# Designing a nanobody against a DUF2132 domain protein

A leucine in a loop, flanked by short helical stretches, marks the site studied here on a bacterial DUF2132 domain-containing protein. The binder is a nanobody, a single antibody domain with three variable loops, CDR1 to CDR3. Every structure and binding outcome below comes from computation rather than experiment.

Target sequence: MSYEVNYENNPLHGLGLKDLLVEIVDHYGFEILHAYLNINSFKTNPSIESSVKFLKKKEWAREKVEAFYLYEFKNLPRASDVQFGLAPRDRLIPEGELPGKPTELSLKDADRLREKRAQRTAKHHGRYSD

Starting nanobody: QVQLVESGGGLVQAGGSLRLSCAASGSTSRLIIVGWYRQAPGKQRDFLAVILYNGKARYADSVKGRFTISRDNAKNTAYLQMNSLKVEDTAVYYCAAEGSRNPDTDYWGQGTQVTVSS

Computed backbone of the complex, before any changes:
Amino acid sequence: MSYEVNYENNPLHGLGLKDLLVEIVDHYGFEILHAYLNINSFKTNPSIESSVKFLKKKEWAREKVEAFYLYEFKNLPRASDVQFGLAPRDRLIPEGELPGKPTELSLKDADRLREKRAQRTAKHHGRYSD
Amino acid sequence: QVQLVESGGGLVQAGGSLRLSCAASGSTSRLIIVGWYRQAPGKQRDFLAVILYNGKARYADSVKGRFTISRDNAKNTAYLQMNSLKVEDTAVYYCAAEGSRNPDTDYWGQGTQVTVSS
């Protein structure tokens, strides 16, 4: 009897870029998505069509959006260290891991997280609790 | 339970080639995904390449074109072919894998030294 992990449990499997974008844009809007992902096509006069074109050209951006879809929108557990080397669309989701509710995101939270990360880098590894 | 053993490391001149192997021992668990990493003294461990059970592979930009990852599923073994080696490739090379019987557990080898002389 074999206990094999099946990549077909990945919600990106069979999901096109347009449909992916429609789902997250309908939920968060382009402004929040830009704040968290820092993708230029989400900033100025964004549209689904223009963003699909951009993501098809820019693999780094496509992978950011795919990772966001898995770990923030579907709230799935982070991939293991070995699997992190794969593009998000190719990662294996263990049987029994089911999508959760989308992570609640706001512009204030995006700014707060960026500020905390910048302060930690500048002030070595101490936690900033203010 | 699963033990990964790297082999094929050693001393090589710049411009030369080496082939590393990563074999699972003491287990019937199939390697679902295998990755190669390296760590030079005083540096962080770097990702090099990863290969899935179906042969899909991905490489770090720093080694693309020079390194090739492959696998032999019948032998439960993965390989890293390293060509056009540079002094900067000197490091301890590690393999890591996820097995089919324990899909949430990453197994790591103890490492093999690769030294590239000028």

Residues are numbered sequentially along each chain, not by an antibody scheme. At the start, binder I33, F47 and V50 cover a patch formed by target V82, Q83, G85 and L86, while binder K56, R58, E98 and D106 make polar contacts around it. All swaps are in the binder, and each trial is compared with the baseline, the best design so far.

Trial 1. Predicted binding to the target, given V34K+G35A, drops sharply. Both CDR1 residues originally only graze target V82, and the variant has no reliable pose. Such light contacts explain little, but added charge and bulk at the base of the loop may disturb the nanobody itself.

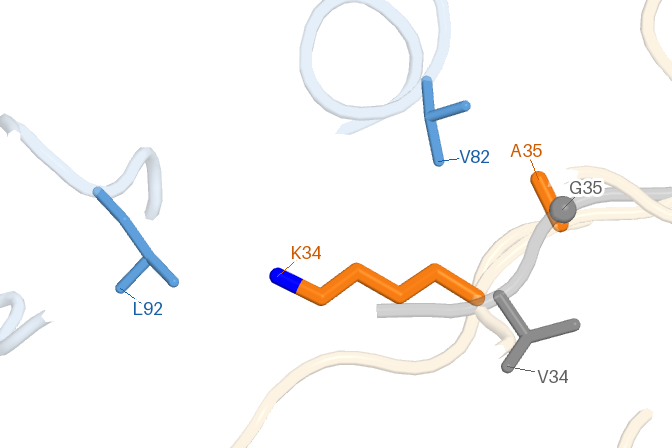
V34K+G35A is overlaid on the earlier pose near target V82 and L92, with old side chains gray, new ones orange and target residues blue. In every panel, a dashed line is a polar contact in that particular model; the text counts only contacts that most of the models share.

Trial 2. I32L+A96G, when placed in the baseline, shifts predicted binding unfavorably. Binder I32 in CDR1 brushes target L92, and binder A96 in CDR3 brushes target V82. The model cannot place the variant with confidence, and these marginal contacts do not reveal why.

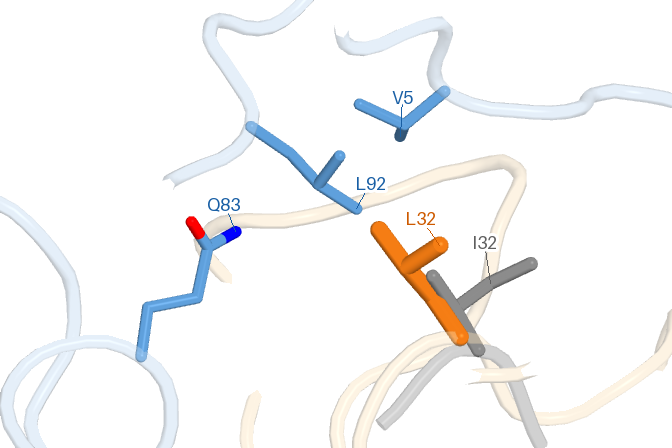
I32L is overlaid on the earlier pose beside target V5, Q83 and L92.

Trial 3. Swap in R30T+I33V+R58K+D104E and the nanobody ends up a weaker predicted binder. The pose moves. In CDR1, T30 has no lasting contact, and V33 trades target L86 for L92. In CDR2, K58 forms a salt bridge with target D90 instead of E63, while binder K56 stops packing there. In CDR3, E104 reaches target P94 but remains near the like charge of target E97. No single swap can be blamed.

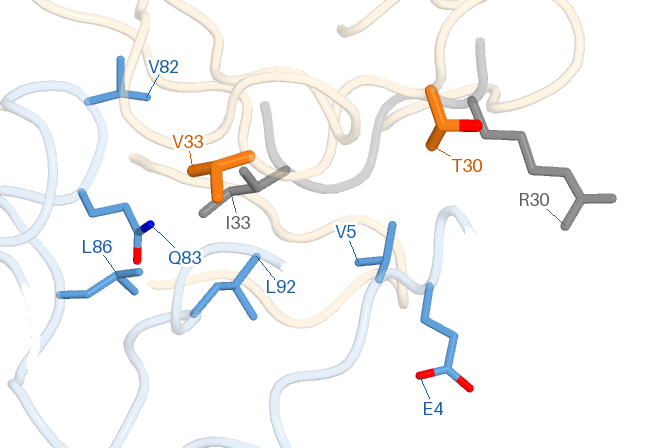
I33V and R30T are shown with target E4, V5, V82, Q83, L86 and L92.

Trial 4. Per the model, K56R probably impairs recognition of the target. The CDR2 lysine packs against target D90 and forms a salt bridge with it, whereas the arginine variant finds no dependable pose. Both are positive, so the shape of the side chain appears to matter along with its charge.

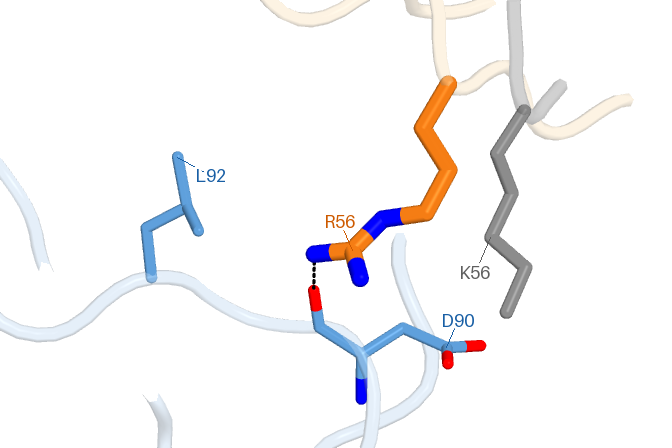
K56R is shown with target D90 and L92.

Trial 5. Modelled binding, given N54V+R58L, falls steeply. In CDR2, N54 only skims target Y7, while R58 pairs with target E63 and rests on L86. The variant's placement is uncertain. Neither new side chain can form hydrogen bonds, which may be costly along this partly polar edge.

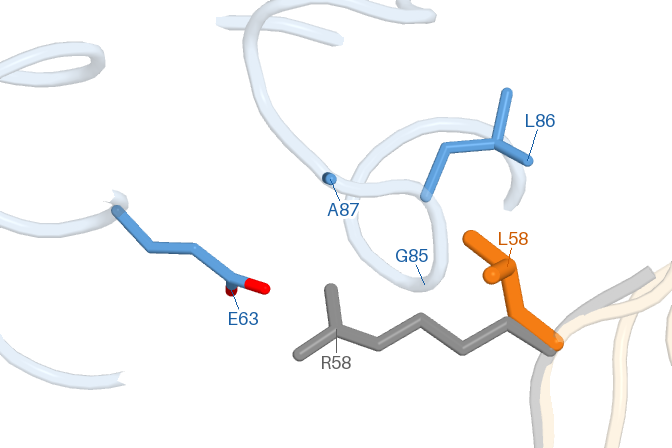
R58L is overlaid on the earlier pose among target E63, G85, L86 and A87.

Trial 6. Placed in the baseline, I33W+L52W+R58V+R101M moves predicted binding far in the unfavorable direction. Binder I33 sits against target V82, Q83 and L86, and binder L52 against target L92. Two tryptophans could crowd this surface, although the swaps also remove binder R58's salt bridge and alter the lightly engaged R101 in CDR3. Without a credible pose, crowding remains a guess.

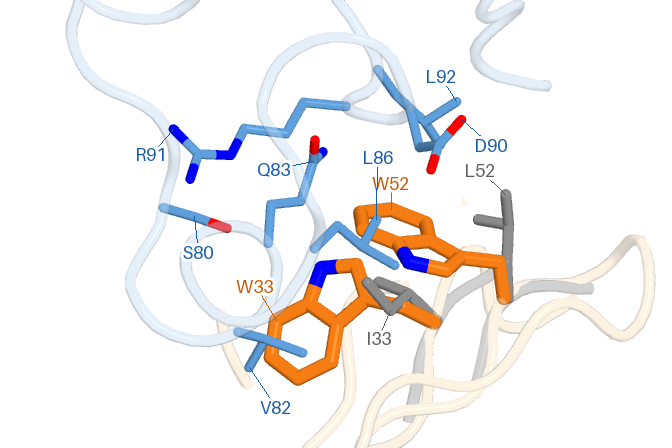
I33W and L52W are overlaid on the earlier pose near target V82, Q83, L86, D90 and L92.

Trial 7. With R58N+S100I swapped in, the nanobody is expected to bind much more weakly. Binder S100 in CDR3 has only glancing contact with target Y3 and E4, and the variant does not settle into a clear pose. Asparagine at binder position 58 is polar, but perhaps too short to cover target L86 and also reach an acidic partner.

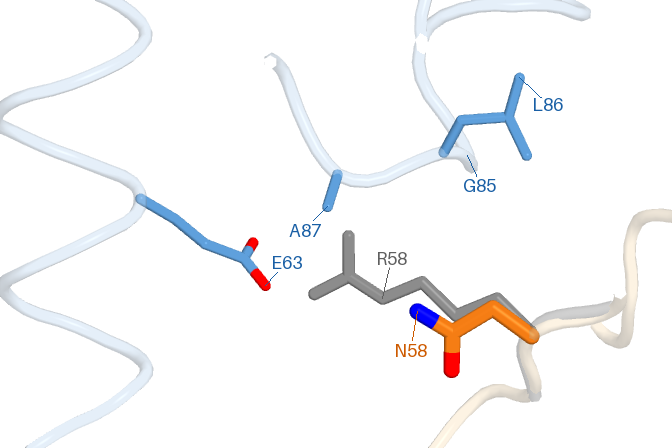
R58N is overlaid on the earlier pose among target E63, G85, L86 and A87.

Trial 8. According to the model, E98V probably enhances recognition. The CDR3 glutamate donates no nonpolar packing of note, but hydrogen-bonds to target S80 and Q83; the valine instead packs against target V82. The pose shifts, moving binder L52 from target L92 to L86 and bringing binder Y53 onto target V5. A small hydrophobic group plausibly suits this spot because burying a carboxylate costs favorable contact with water. E98V joins the baseline.

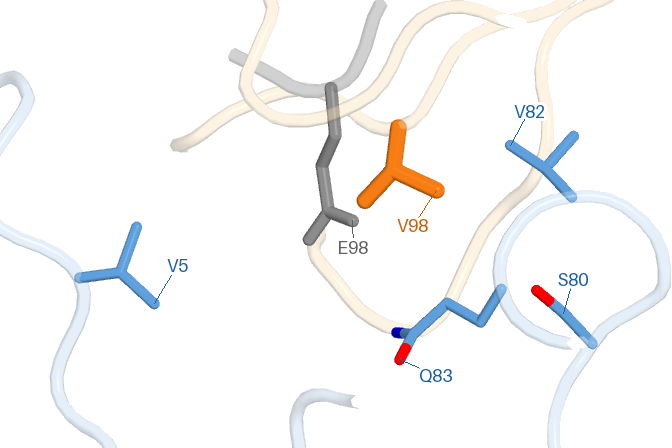
E98V is shown with target V5, S80, V82 and Q83.

Trial 9. Predicted binding, given R58Y+P103L, rises. Binder Y58 gives up arginine's salt bridge to target E63 and its backbone hydrogen bonds, but keeps the packing on target L86 and A87 and hydrogen-bonds to D90. Tyrosine offers both a broad nonpolar face and a polar tip. In CDR3, L103 retains the backbone hydrogen bond to target Q83 and adds packing on L92 and P94. Either swap could account for the gain, and both are carried forward.

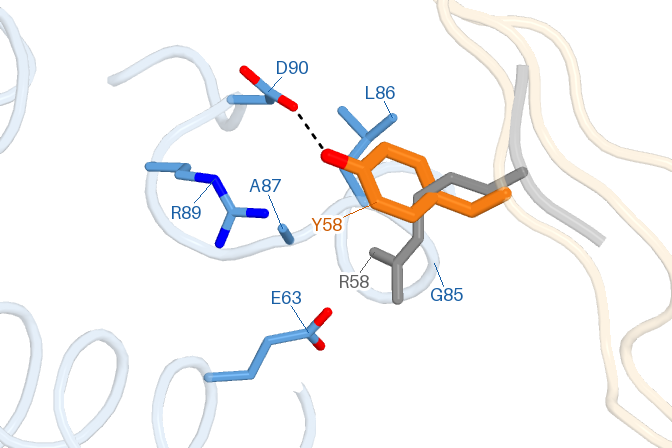
R58Y is shown with target E63, G85, L86, A87, R89 and D90.

Trial 10. D106Q, introduced into the baseline, shifts computed binding unfavorably. The CDR3 aspartate hydrogen-bonds to target S80 and the backbone of D81 and V82. Glutamine keeps only the contacts with V82, and a salt bridge from binder R45 to target D81 also disappears. A carboxylate accepts hydrogen bonds well from backbone amides, which seems to outweigh repulsion from target D81.

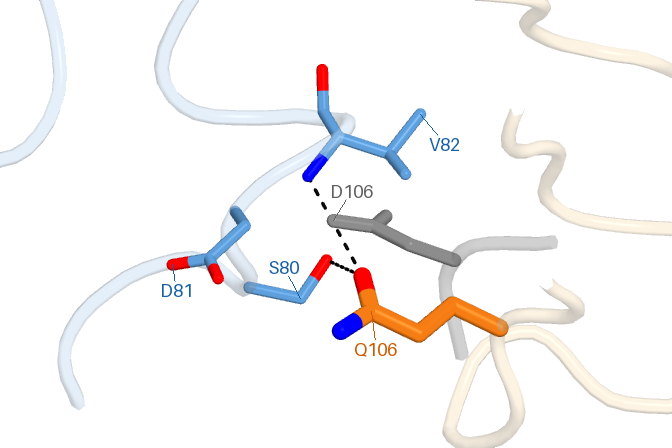
D106Q is shown with target S80, D81 and V82.

Trial 11. Swap in R30S+V98S and the result is a weaker predicted binder. Binder R30 had packed on target Y3, which S30 no longer holds, and binder S98 scarcely reaches target V82. The pose shifts, and binder I33 leaves target L86. Both serines probably offer too little surface to replace the lost packing.

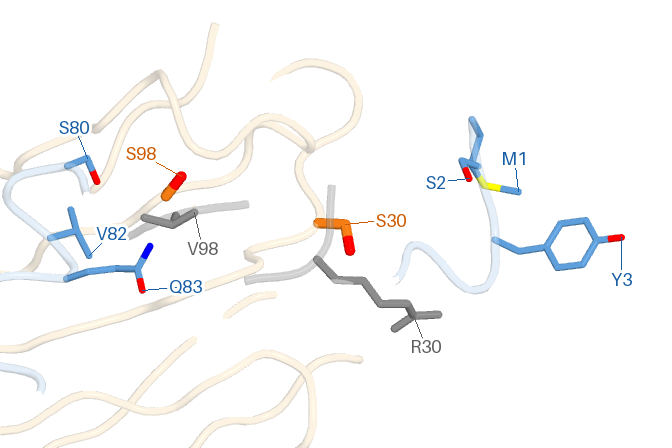
V98S and R30S are shown with target Y3, S80, V82 and Q83.

Trial 12. Per the model, I32S+Y53G+V98L+L103P probably impairs recognition severely. In the baseline, binder I32 and Y53 cover target Y3 and V5, binder V98 meets target V82, and binder L103 covers target L92 and P94. No trustworthy pose remains. With packing altered in all three loops, the result says little about any one swap.

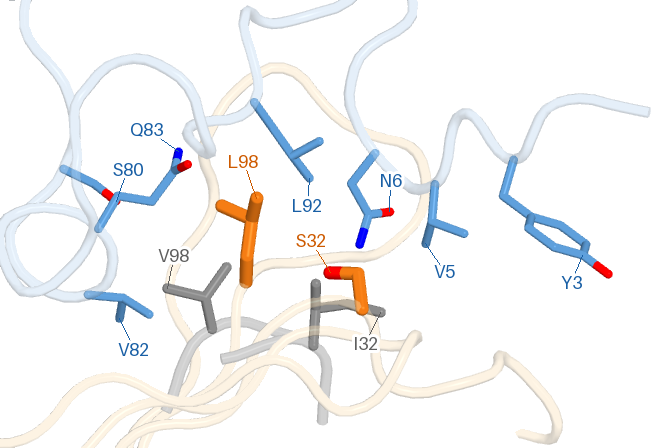
V98L and I32S are shown with target Y3, V5, V82, Q83 and L92.

Trial 13. Expected binding, given I32T+Y53T, drops sharply. Binder T32 loses isoleucine's hold on target Y3 and V5. In CDR2, T53 keeps target V5 but not Y3 or Y7, and binder I33 also slips off target V82. Together, the smaller and more polar side chains seem to leave the target's N-terminal segment poorly held.

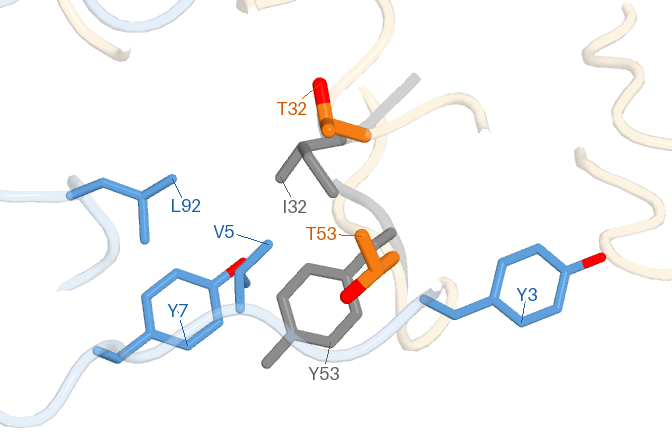
Y53T and I32T are shown with target Y3, V5, Y7 and L92.

Trial 14. K56Y, when placed in the baseline, shifts modelled binding unfavorably. Tyrosine removes the like-charge approach to target R89, but it forfeits the salt bridge and hardly meets target D90. Binder L52 loses its packing on D90 too. Taken with trial 4, this suggests that lysine's charge and slender shape are both useful.

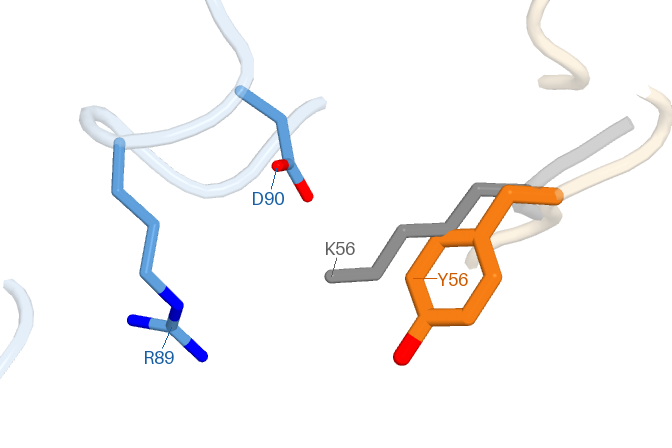
K56Y is shown with target R89 and D90.

Trial 15. Swap in L52W+Y53V and the nanobody is predicted to bind far more weakly. Binder L52 had rested on target L86 and D90, and binder Y53 on target Y3, V5 and Y7. The variant cannot be positioned reliably. As in trial 6, tryptophan may be too large at position 52, though it is never tested alone.

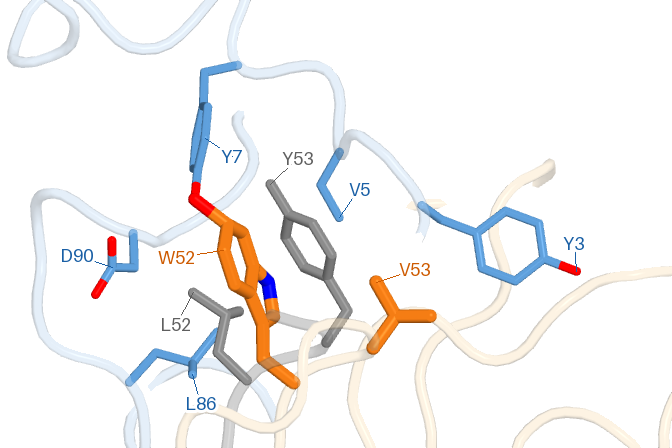
L52W and Y53V are shown with target Y3, V5, Y7, L86 and D90.

Trial 16. By the model's estimate, Y53D+L103I+D104N+D106E probably leaves recognition intact. Binder D53 exchanges aromatic packing for a hydrogen bond to target Y7. Binder I103 still covers target L92 and P94, though without the bond to Q83, and binder N104 settles against target P94. Binder E106 preserves the hydrogen bonds to target S80, D81 and V82, supporting the case for a carboxylate there. Gains and losses may cancel, and the baseline is unchanged.

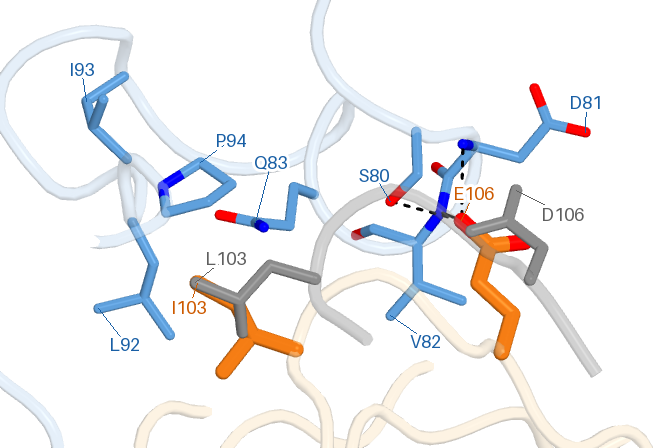
D106E and L103I are shown with target S80, D81, V82, Q83, L92 and P94.

Trial 17. Predicted binding, given S29E+I32V+N54D+A57T, rises. Binder D54 packs on target V5 and hydrogen-bonds to Y7, which asparagine had only skimmed. Binder V32 keeps target Y3 but releases V5, and binder positions 29 and 57 make no lasting contact before or after. A carboxylate meeting the tyrosine is a plausible source of the gain, but no variant isolates it. All four swaps are kept.

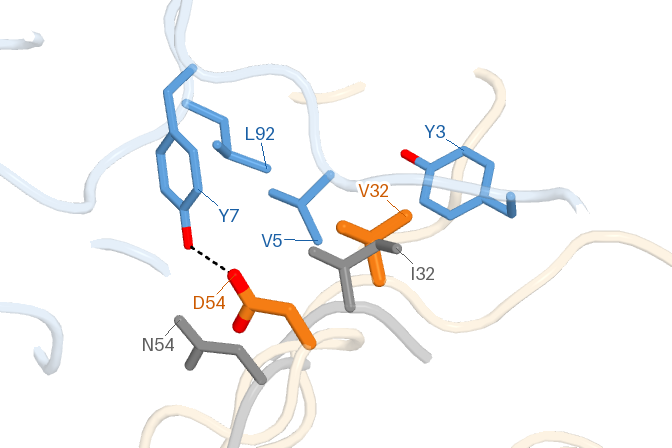
I32V and N54D are shown with target Y3, V5, Y7 and L92.

The best design overall combines the swaps of trials 8, 9 and 17. Its predicted binding is far better than the starting nanobody's, and its interface is modelled with confidence.

Final nanobody: QVQLVESGGGLVQAGGSLRLSCAASGSTERLVIVGWYRQAPGKQRDFLAVILYDGKTYYADSVKGRFTISRDNAKNTAYLQMNSLKVEDTAVYYCAAVGSRNLDTDYWGQGTQVTVSS

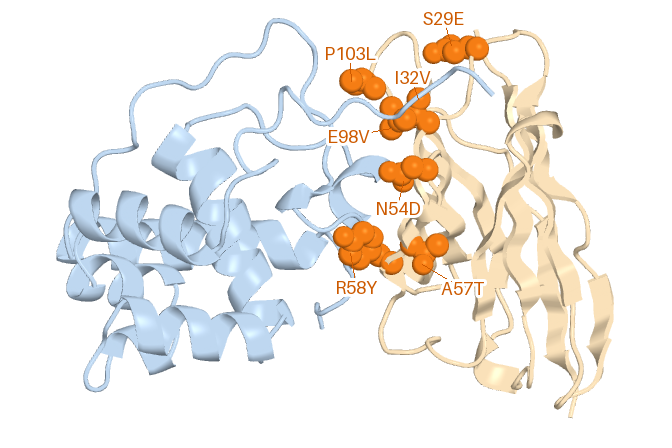
The final complex shows the target in pale blue, the binder in pale orange and side chains that differ from the start as orange spheres.

The predictions favor moderately sized hydrophobic side chains at binder positions 33, 50, 52, 98 and 103, covering target V82, L86, L92 and P94. Valine at 98 has the most direct support. Around this core they favor a binder carboxylate at 106 for the target's S80 to V82 stretch, lysine at 56 for target D90, and tyrosine at 58 to span target L86 and D90. Binder R30, V32 and Y53 hold target Y3, with binder D54 bonding to target Y7. Framework residues Q44, D46 and F47 also meet target H125 to R127, but go untested.

The predictions argue against replacing binder K56 with arginine or tyrosine, D106 with glutamine, or V98 with the original glutamate. Less certainly, since these swaps come in groups, they disfavor tryptophan at binder positions 33 and 52, short side chains at 58, and small polar residues at 30 and 32.